The target is PilZ, a pilus assembly protein from Betaproteobacteria, and the sequence used here may be just one domain of it. The binder is a nanobody, numbered sequentially along its chain and not by an antibody scheme.

Target sequence: MSGNILKVGFSNKNELAKAYIKQFKNGGIFVLDNHTLELGDEVFLIISLPEGNEPLAISGKVFWVSPSSAVGYRAGIGVQFNADRAGQDARSRIEVMLGGLLQNNMLEYYTF

Starting nanobody: EVQLVESGGGLVQAGGSLRLSCVASGITVSGRSLAWYRQPPGNERDWVATIGGSKTLYADSVKGRFTVSRDNAKNTLYLQMNSLEPEDTATYYCWDFPHDIWGQGTLVTVSS

Folding the sequences together gives this model.
Amino acid sequence: MSGNILKVGFSNKNELAKAYIKQFKNGGIFVLDNHTLELGDEVFLIISLPEGNEPLAISGKVFWVSPSSAVGYRAGIGVQFNADRAGQDARSRIEVMLGGLLQNNMLEYYTF
Amino acid sequence: EVQLVESGGGLVQAGGSLRLSCVASGITVSGRSLAWYRQPPGNERDWVATIGGSKTLYADSVKGRFTVSRDNAKNTLYLQMNSLEPEDTATYYCWDFPHDIWGQGTLVTVSS
């Protein structure tokens, strides 16, 4: 009942890879905008995966805030997945889908 | 180009204090997340703390002993480490998610 429901969709694996935060302990996703959220806020994510049928519905916490960047990256927040079954399943599905893209440390974060 | 440069490490006795610095260029530190990680000798990098806006999240192992702050005029992130323990021995890094960049690290050795 936190009221922080975030819907995010990805049209292809490269866009998902740019948003996926593998460095978060339970995995995470960067969601554009949402400037009123603060570190520690609880959110509910509705994630539409590329080539997916049903969106993922998972709980998470805000673990990163990025209001803007001097290099032109878009503002947003990073949400760490909770360590529950839904979060673990989402992490596994995303990491399997991305495969080798997870090893590309040179992937650009959202560009204008 | 985005760059992070850590400094302030050294040898300190258990119970002592150190302050680490992370000077950023190419990005501004104000109002956004940056993280401290550490890599103990022979181990993987562990998350230490993340600052964002006016809030900071800490790993349980450092709560109450470490404090993150920033100086926006100097574009610098600080990690104040008090009551140091031998288990805090590690190379400390700052990290920026949108660019997936790390500094070169600064070594902290805590002797018993």

The site on PilZ includes a strand carrying F63, W64 and V65, a loop carrying I21, Q23 and F24, and the stretch E38, L39, G40 and D41, which places a leucine near acidic side chains. At the start, the nanobody's CDR1 lies against target W64, V65 and P67, its CDR2 reaches E38, L39, F63 and W64, and its CDR3 meets I21, Q23 and W64, among others.

All structures and binding effects described here are computed, and however reasonable they look, none has been measured. Each step makes one or more mutations in the baseline, the best design up to that point, and is compared with it.

## Step 1: R32S/A35Y/K55R

R32S/A35Y/K55R is predicted to boost binding, and it becomes the baseline. In CDR1, S32 gives up the arginine's contact with target P67. A35 lay against target W64, whereas Y35 rests on target F63 and hydrogen bonds to its backbone. In CDR2, R55 keeps the lysine's salt bridge to target E38 and adds one to D41, plus a hydrogen bond to the L39 backbone, as arginine's broad guanidinium group allows.

The pose also shifts. Binder S54 gains a hydrogen bond to target E38 and binder F97 reaches target F24 and L107, while binder S33 loses its backbone pairing with target V65. With so much changing, no single mutation can take the credit.

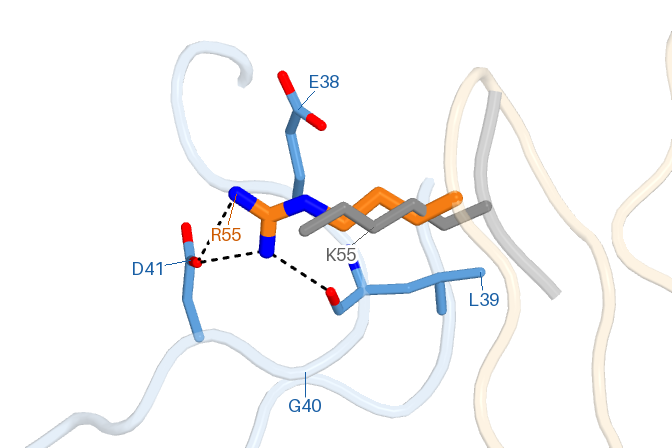
K55R beside target E38, L39, G40 and D41, with the old side chain in gray, the new one in orange and target residues in blue. Each close-up shows one of several predicted models, with close polar atoms joined by dashes; only those that persist from model to model count as bonds in the text.

## Step 2: Y35G/D100H

With Y35G/D100H, predicted affinity decreases sharply, so the baseline stays. In CDR3, H100 hydrogen bonds to target Q23, which D100 only grazed. G35, however, loses both the ring contact and the hydrogen bond with target F63, and the pose moves. The missing tyrosine is a plausible cause, though this pair cannot separate the two effects.

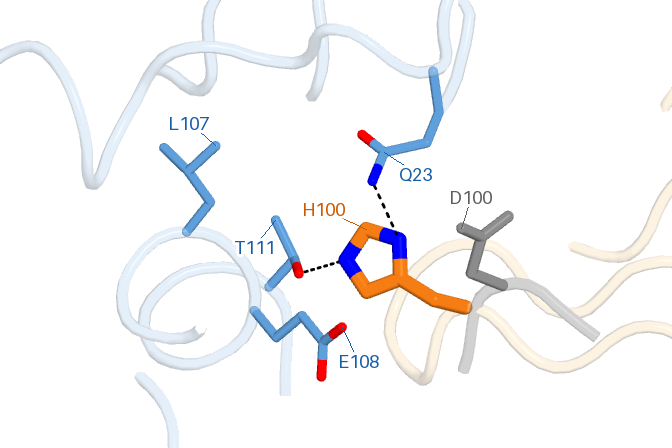
D100H with target Q23, L107, E108 and T111.

## Step 3: T50W

T50W is expected to reduce affinity greatly and is dropped. In CDR2, T50 sits just within reach of target L39 and F63. Tryptophan might seem a good partner for those hydrophobic residues, but the variant has no reliably modelled binding position. The space is probably too small for its ring system.

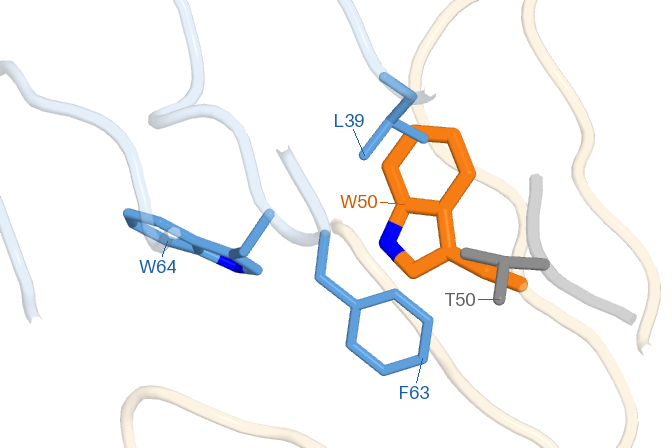
T50W with target L39, F63 and W64.

## Step 4: F97I

F97I leaves computed binding about the same, and the baseline keeps its phenylalanine. This CDR3 residue touches target I21, Q23, F24, W64 and L107, of which isoleucine retains F24 and W64. Meanwhile, binder S33 picks up target W64 and binder T50 picks up target L39, perhaps offsetting the loss. An aromatic ring seems unnecessary at position 97.

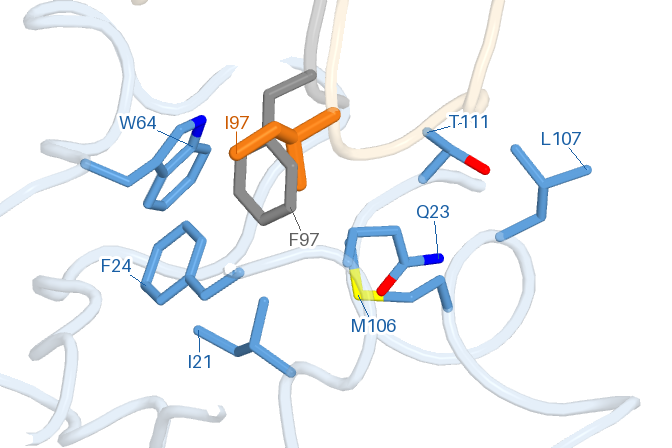
F97I among target I21, Q23, F24, W64 and L107.

## Step 5: S54T/R55G/F97P

Computed binding goes far down with S54T/R55G/F97P, which is rejected. No dependable pose emerges, so only the old contacts can guide us. Binder S54 and R55 both engaged target E38, and glycine cannot replace the arginine's salt bridges. Proline may also reshape CDR3 where it meets target F24 and W64. Any of these changes could contribute.

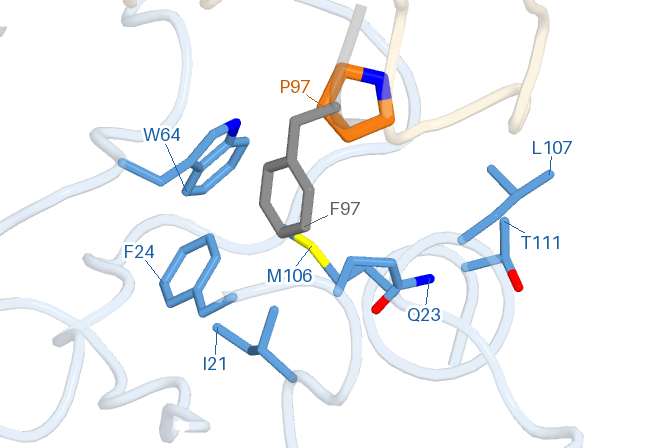
F97P with target I21, Q23, F24 and W64.

## Step 6: R55K/F97A

R55K/F97A has little effect on predicted affinity and is not carried forward. K55 lies along target E38 and L39 without the arginine's salt bridges or hydrogen bond. A97 leaves all the phenylalanine's partners and touches target M106 instead.

New contacts may compensate: binder W95 meets target F24, and binder S33 and T50 meet target W64 and L39. Lysine also keeps a positive charge near the acidic stretch. Losing contacts, then, need not lower predicted affinity.

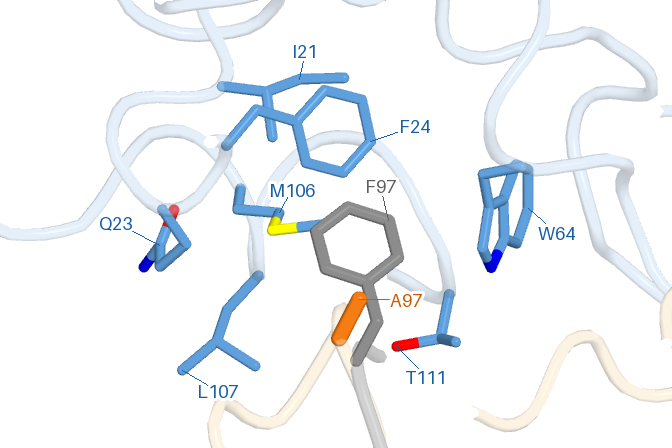
F97A with target I21, Q23, F24, W64 and M106.

## Step 7: Y35A/R55K/P98K

Y35A/R55K/P98K is predicted to diminish binding severely, and the baseline stands. The variant cannot be placed on the target with confidence. Alanine removes the tyrosine that engaged target F63, and lysine replaces the rigid CDR3 proline that rested against target W64 and T111. Since R55K was tolerated alongside F97A, suspicion falls mainly on the other two mutations.

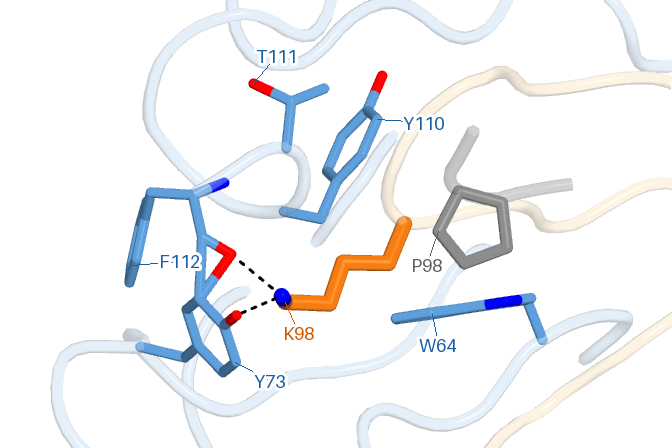
P98K with target W64, Y73, T111 and F112.

## Step 8: G52N/F97R/P98A

For G52N/F97R/P98A, predicted affinity decreases steeply, and the mutations are discarded. The pose is too uncertain to show new contacts. Asparagine adds bulk where CDR2's G52 skimmed target L39, arginine brings a charge to the largely hydrophobic surface around target I21, F24 and W64, and alanine removes the proline ring beside W64. Their individual costs are unknown.

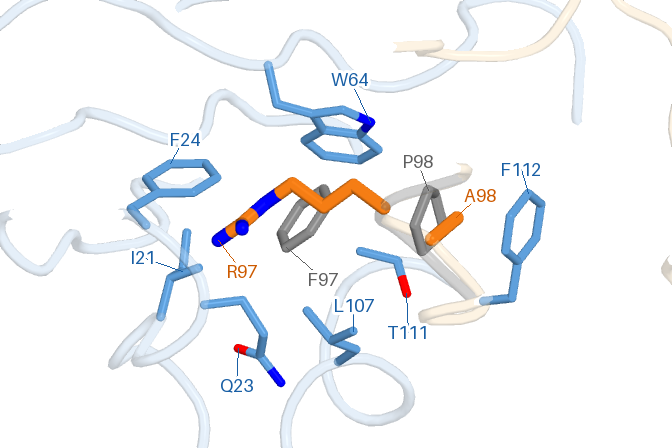
F97R/P98A laid onto the baseline's pose, with target I21, Q23, F24, W64 and T111.

## Step 9: Y35D/L57A/P98L

A large drop in computed binding follows Y35D/L57A/P98L, so nothing is kept. No convincing complex is modelled. Aspartate puts a charge where the tyrosine met target F63, alanine shortens the CDR2 leucine that covered target L39 and G40, and leucine may loosen CDR3 near target W64. Every variant so far that replaces binder P98 has fared badly, but always with other mutations present.

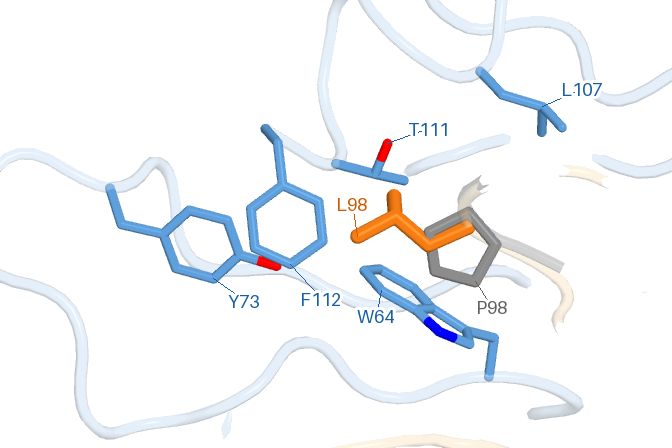
P98L laid onto the baseline's pose, with target W64, Y73, T111 and F112.

## Step 10: Y35S

Y35S is expected to reduce affinity, so the tyrosine stays. Serine has a hydroxyl too, but it makes no lasting contact with the target. Both interactions with target F63 disappear, and new contacts from binder S33 to target W64 do not make up for them. This single mutation isolates the value of Y35, whose ring probably supplies both a packing surface and the reach needed to hydrogen bond.

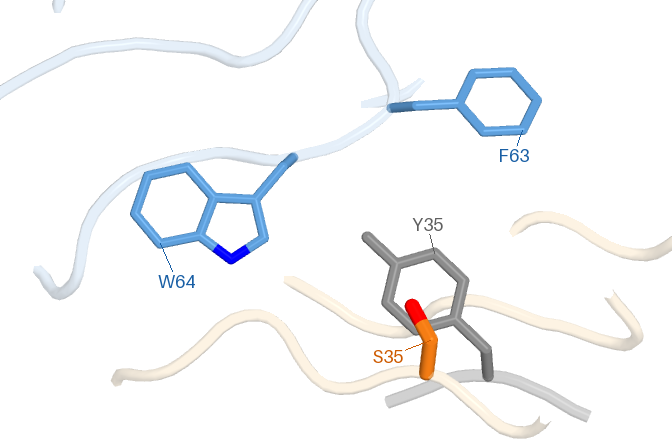
Y35S with target F63 and W64.

## Step 11: L57R

With L57R, computed binding goes down a long way, and the baseline is unchanged. Arginine touches target L39 and G40 just as leucine did, and gains no salt bridge. A few contacts vanish elsewhere, including binder S54's hydrogen bond to target E38, but that was also lost in step 6 at no net cost. The contacts do not explain the size of the drop, although an unpaired charge may suit this nonpolar spot poorly.

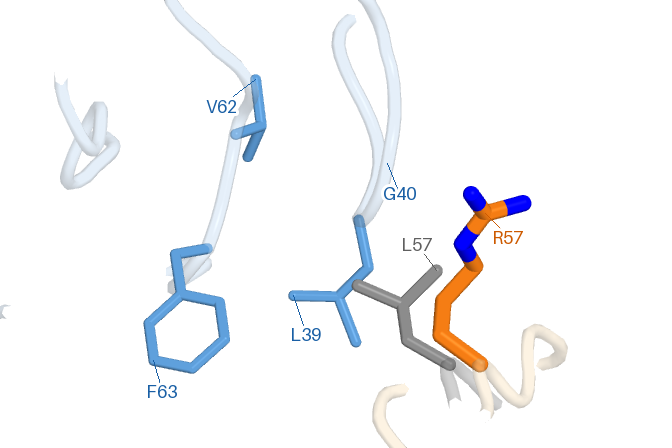
L57R with target L39, G40, V62 and F63.

## Step 12: R55P

R55P is predicted to diminish binding and is set aside. Proline still touches target E38, but the salt bridges to E38 and D41 and the hydrogen bond to the L39 backbone are gone. K55 lacked those too in step 6, so their loss may not be the whole reason. Proline also removes the positive charge and constrains the CDR2 backbone.

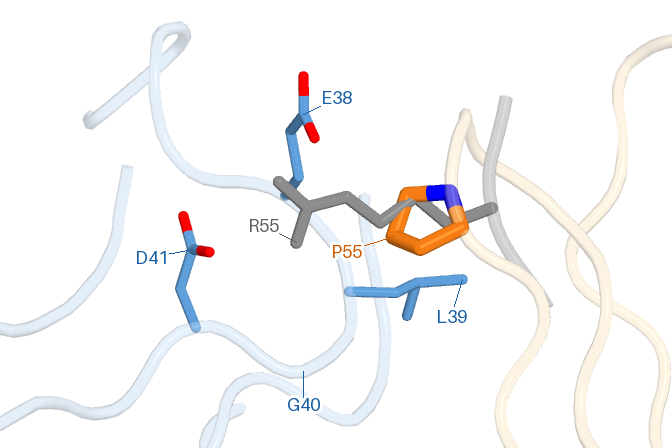
R55P with target E38, L39, G40 and D41.

## Step 13: S33V

Predicted affinity increases with S33V, which joins the baseline. In CDR1, S33 made a hydrogen bond to the backbone of target V65. Valine trades that bond for contacts with target L39 and W64. A compact hydrophobic side chain seems to suit the space between these nonpolar residues better than a hydroxyl, and here the gain belongs to one mutation.

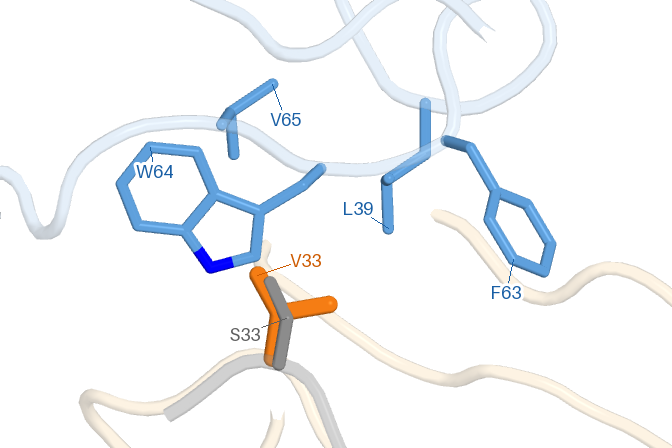
S33V with target L39, F63, W64 and V65.

## Step 14: G52L

G52L is expected to reduce affinity substantially, so the glycine remains. Leucine makes a fuller contact with target L39 than glycine did, and no contact is lost elsewhere, leaving the result unexplained by contacts. CDR2 may need glycine's small size or backbone freedom here, which would also fit the outcome of the variant containing G52N.

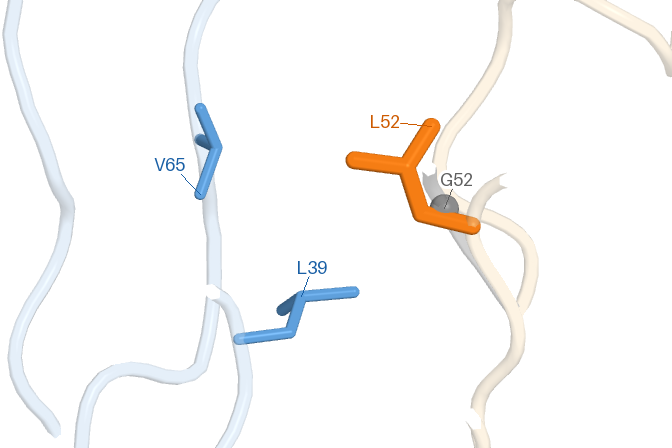
G52L with target L39 and V65.

## Step 15: I51V

After I51V, computed binding is essentially unchanged, and the baseline keeps its isoleucine. Both versions of this CDR2 residue only brush target L39, although neighbouring binder T50 gains a contact with it. Trimming one carbon from a side chain so little involved in the interface appears to matter little.

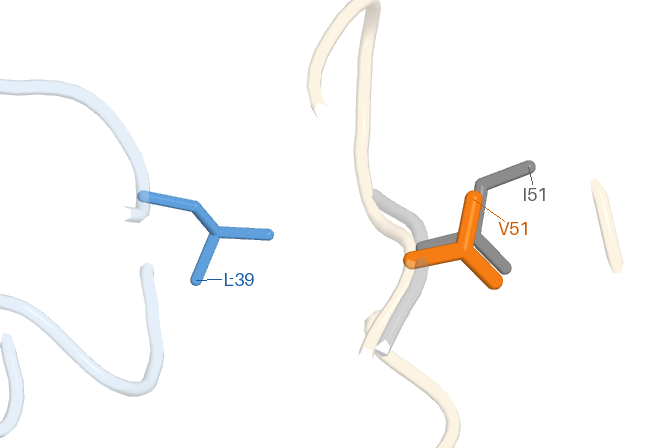
I51V with target L39.

## Step 16: V33Y/R55Y/F97M

V33Y/R55Y/F97M is predicted to diminish binding strongly and is not adopted. The modelled pose is unreliable. Tyrosine may be too large for the valine's place between target L39 and W64, and at position 55 it removes the charge facing target E38 and D41. Methionine keeps position 97 hydrophobic, but its own effect cannot be read from this combination.

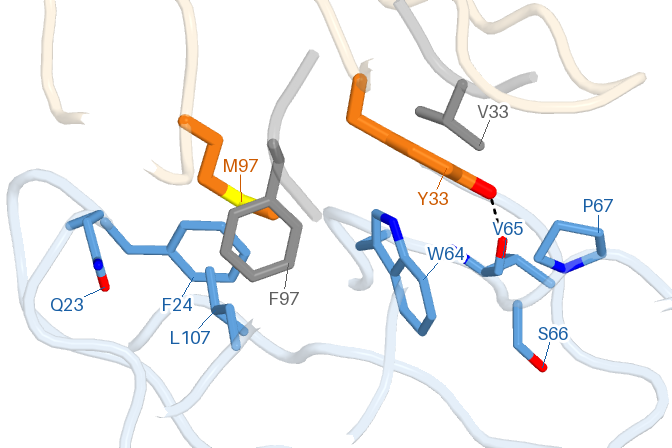
V33Y/F97M with target Q23, F24, W64, V65 and P67.

## Step 17: S32R/F97M

Computed binding goes up with S32R/F97M, and this variant becomes the baseline. S32 had no steady partner, whereas the restored arginine lies against target W64, not P67 as it did at the start. M97 keeps the phenylalanine's contacts with target I21, Q23, F24 and W64 and adds a hydrogen bond to Q23 involving the backbone. Its flexible side chain may let CDR3 settle more closely.

Binder V33 also gains target V65, T50 gains target L39 and D100 gains target Q23. Neither mutation was tried alone, so the credit is shared. The result does suggest that the tyrosines were the trouble in step 16.

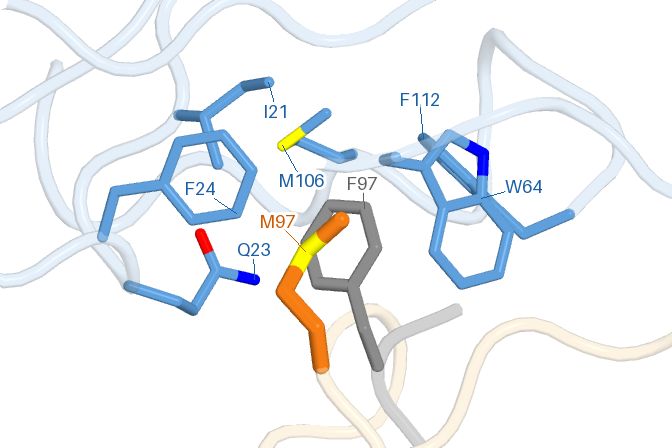
F97M among target I21, Q23, F24 and W64.

## What this target wants from a binder

The best design is the one from step 17. It differs from the start by S33V/A35Y/K55R/F97M, has a confidently modelled interface, and is expected to bind far more strongly than the starting nanobody.

Final nanobody: EVQLVESGGGLVQAGGSLRLSCVASGITVSGRVLYWYRQPPGNERDWVATIGGSRTLYADSVKGRFTVSRDNAKNTLYLQMNSLEPEDTATYYCWDMPHDIWGQGTLVTVSS

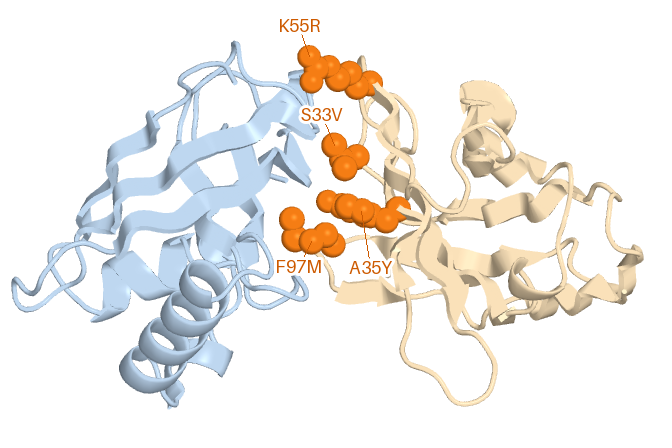
The whole final complex, with the target in pale blue, the binder in pale orange and side chains that differ from the start as orange spheres.

The predictions favor a binder that covers target L39, F63 and W64 with well-fitted, mostly hydrophobic side chains. The clearest evidence is for a compact nonpolar residue such as valine at binder position 33, a tyrosine at 35 to engage F63 and its backbone, and leucine over arginine at 57.

Facing target E38 and D41, they favor a long, positively charged side chain at binder position 55, with arginine making the fullest contacts. Binder position 97, against target I21, Q23, F24 and W64, accepts several nonpolar side chains, and methionine there, together with R32, gives the best computed result. Binder P98 seems worth keeping beside target W64, although it was never changed alone.

The predictions argue against bulky residues at binder positions 50 and 52, a small residue at 35, arginine at 57 and proline at 55. Even beside a hydrophobic target surface, a larger side chain or an extra contact is no guarantee of higher predicted affinity.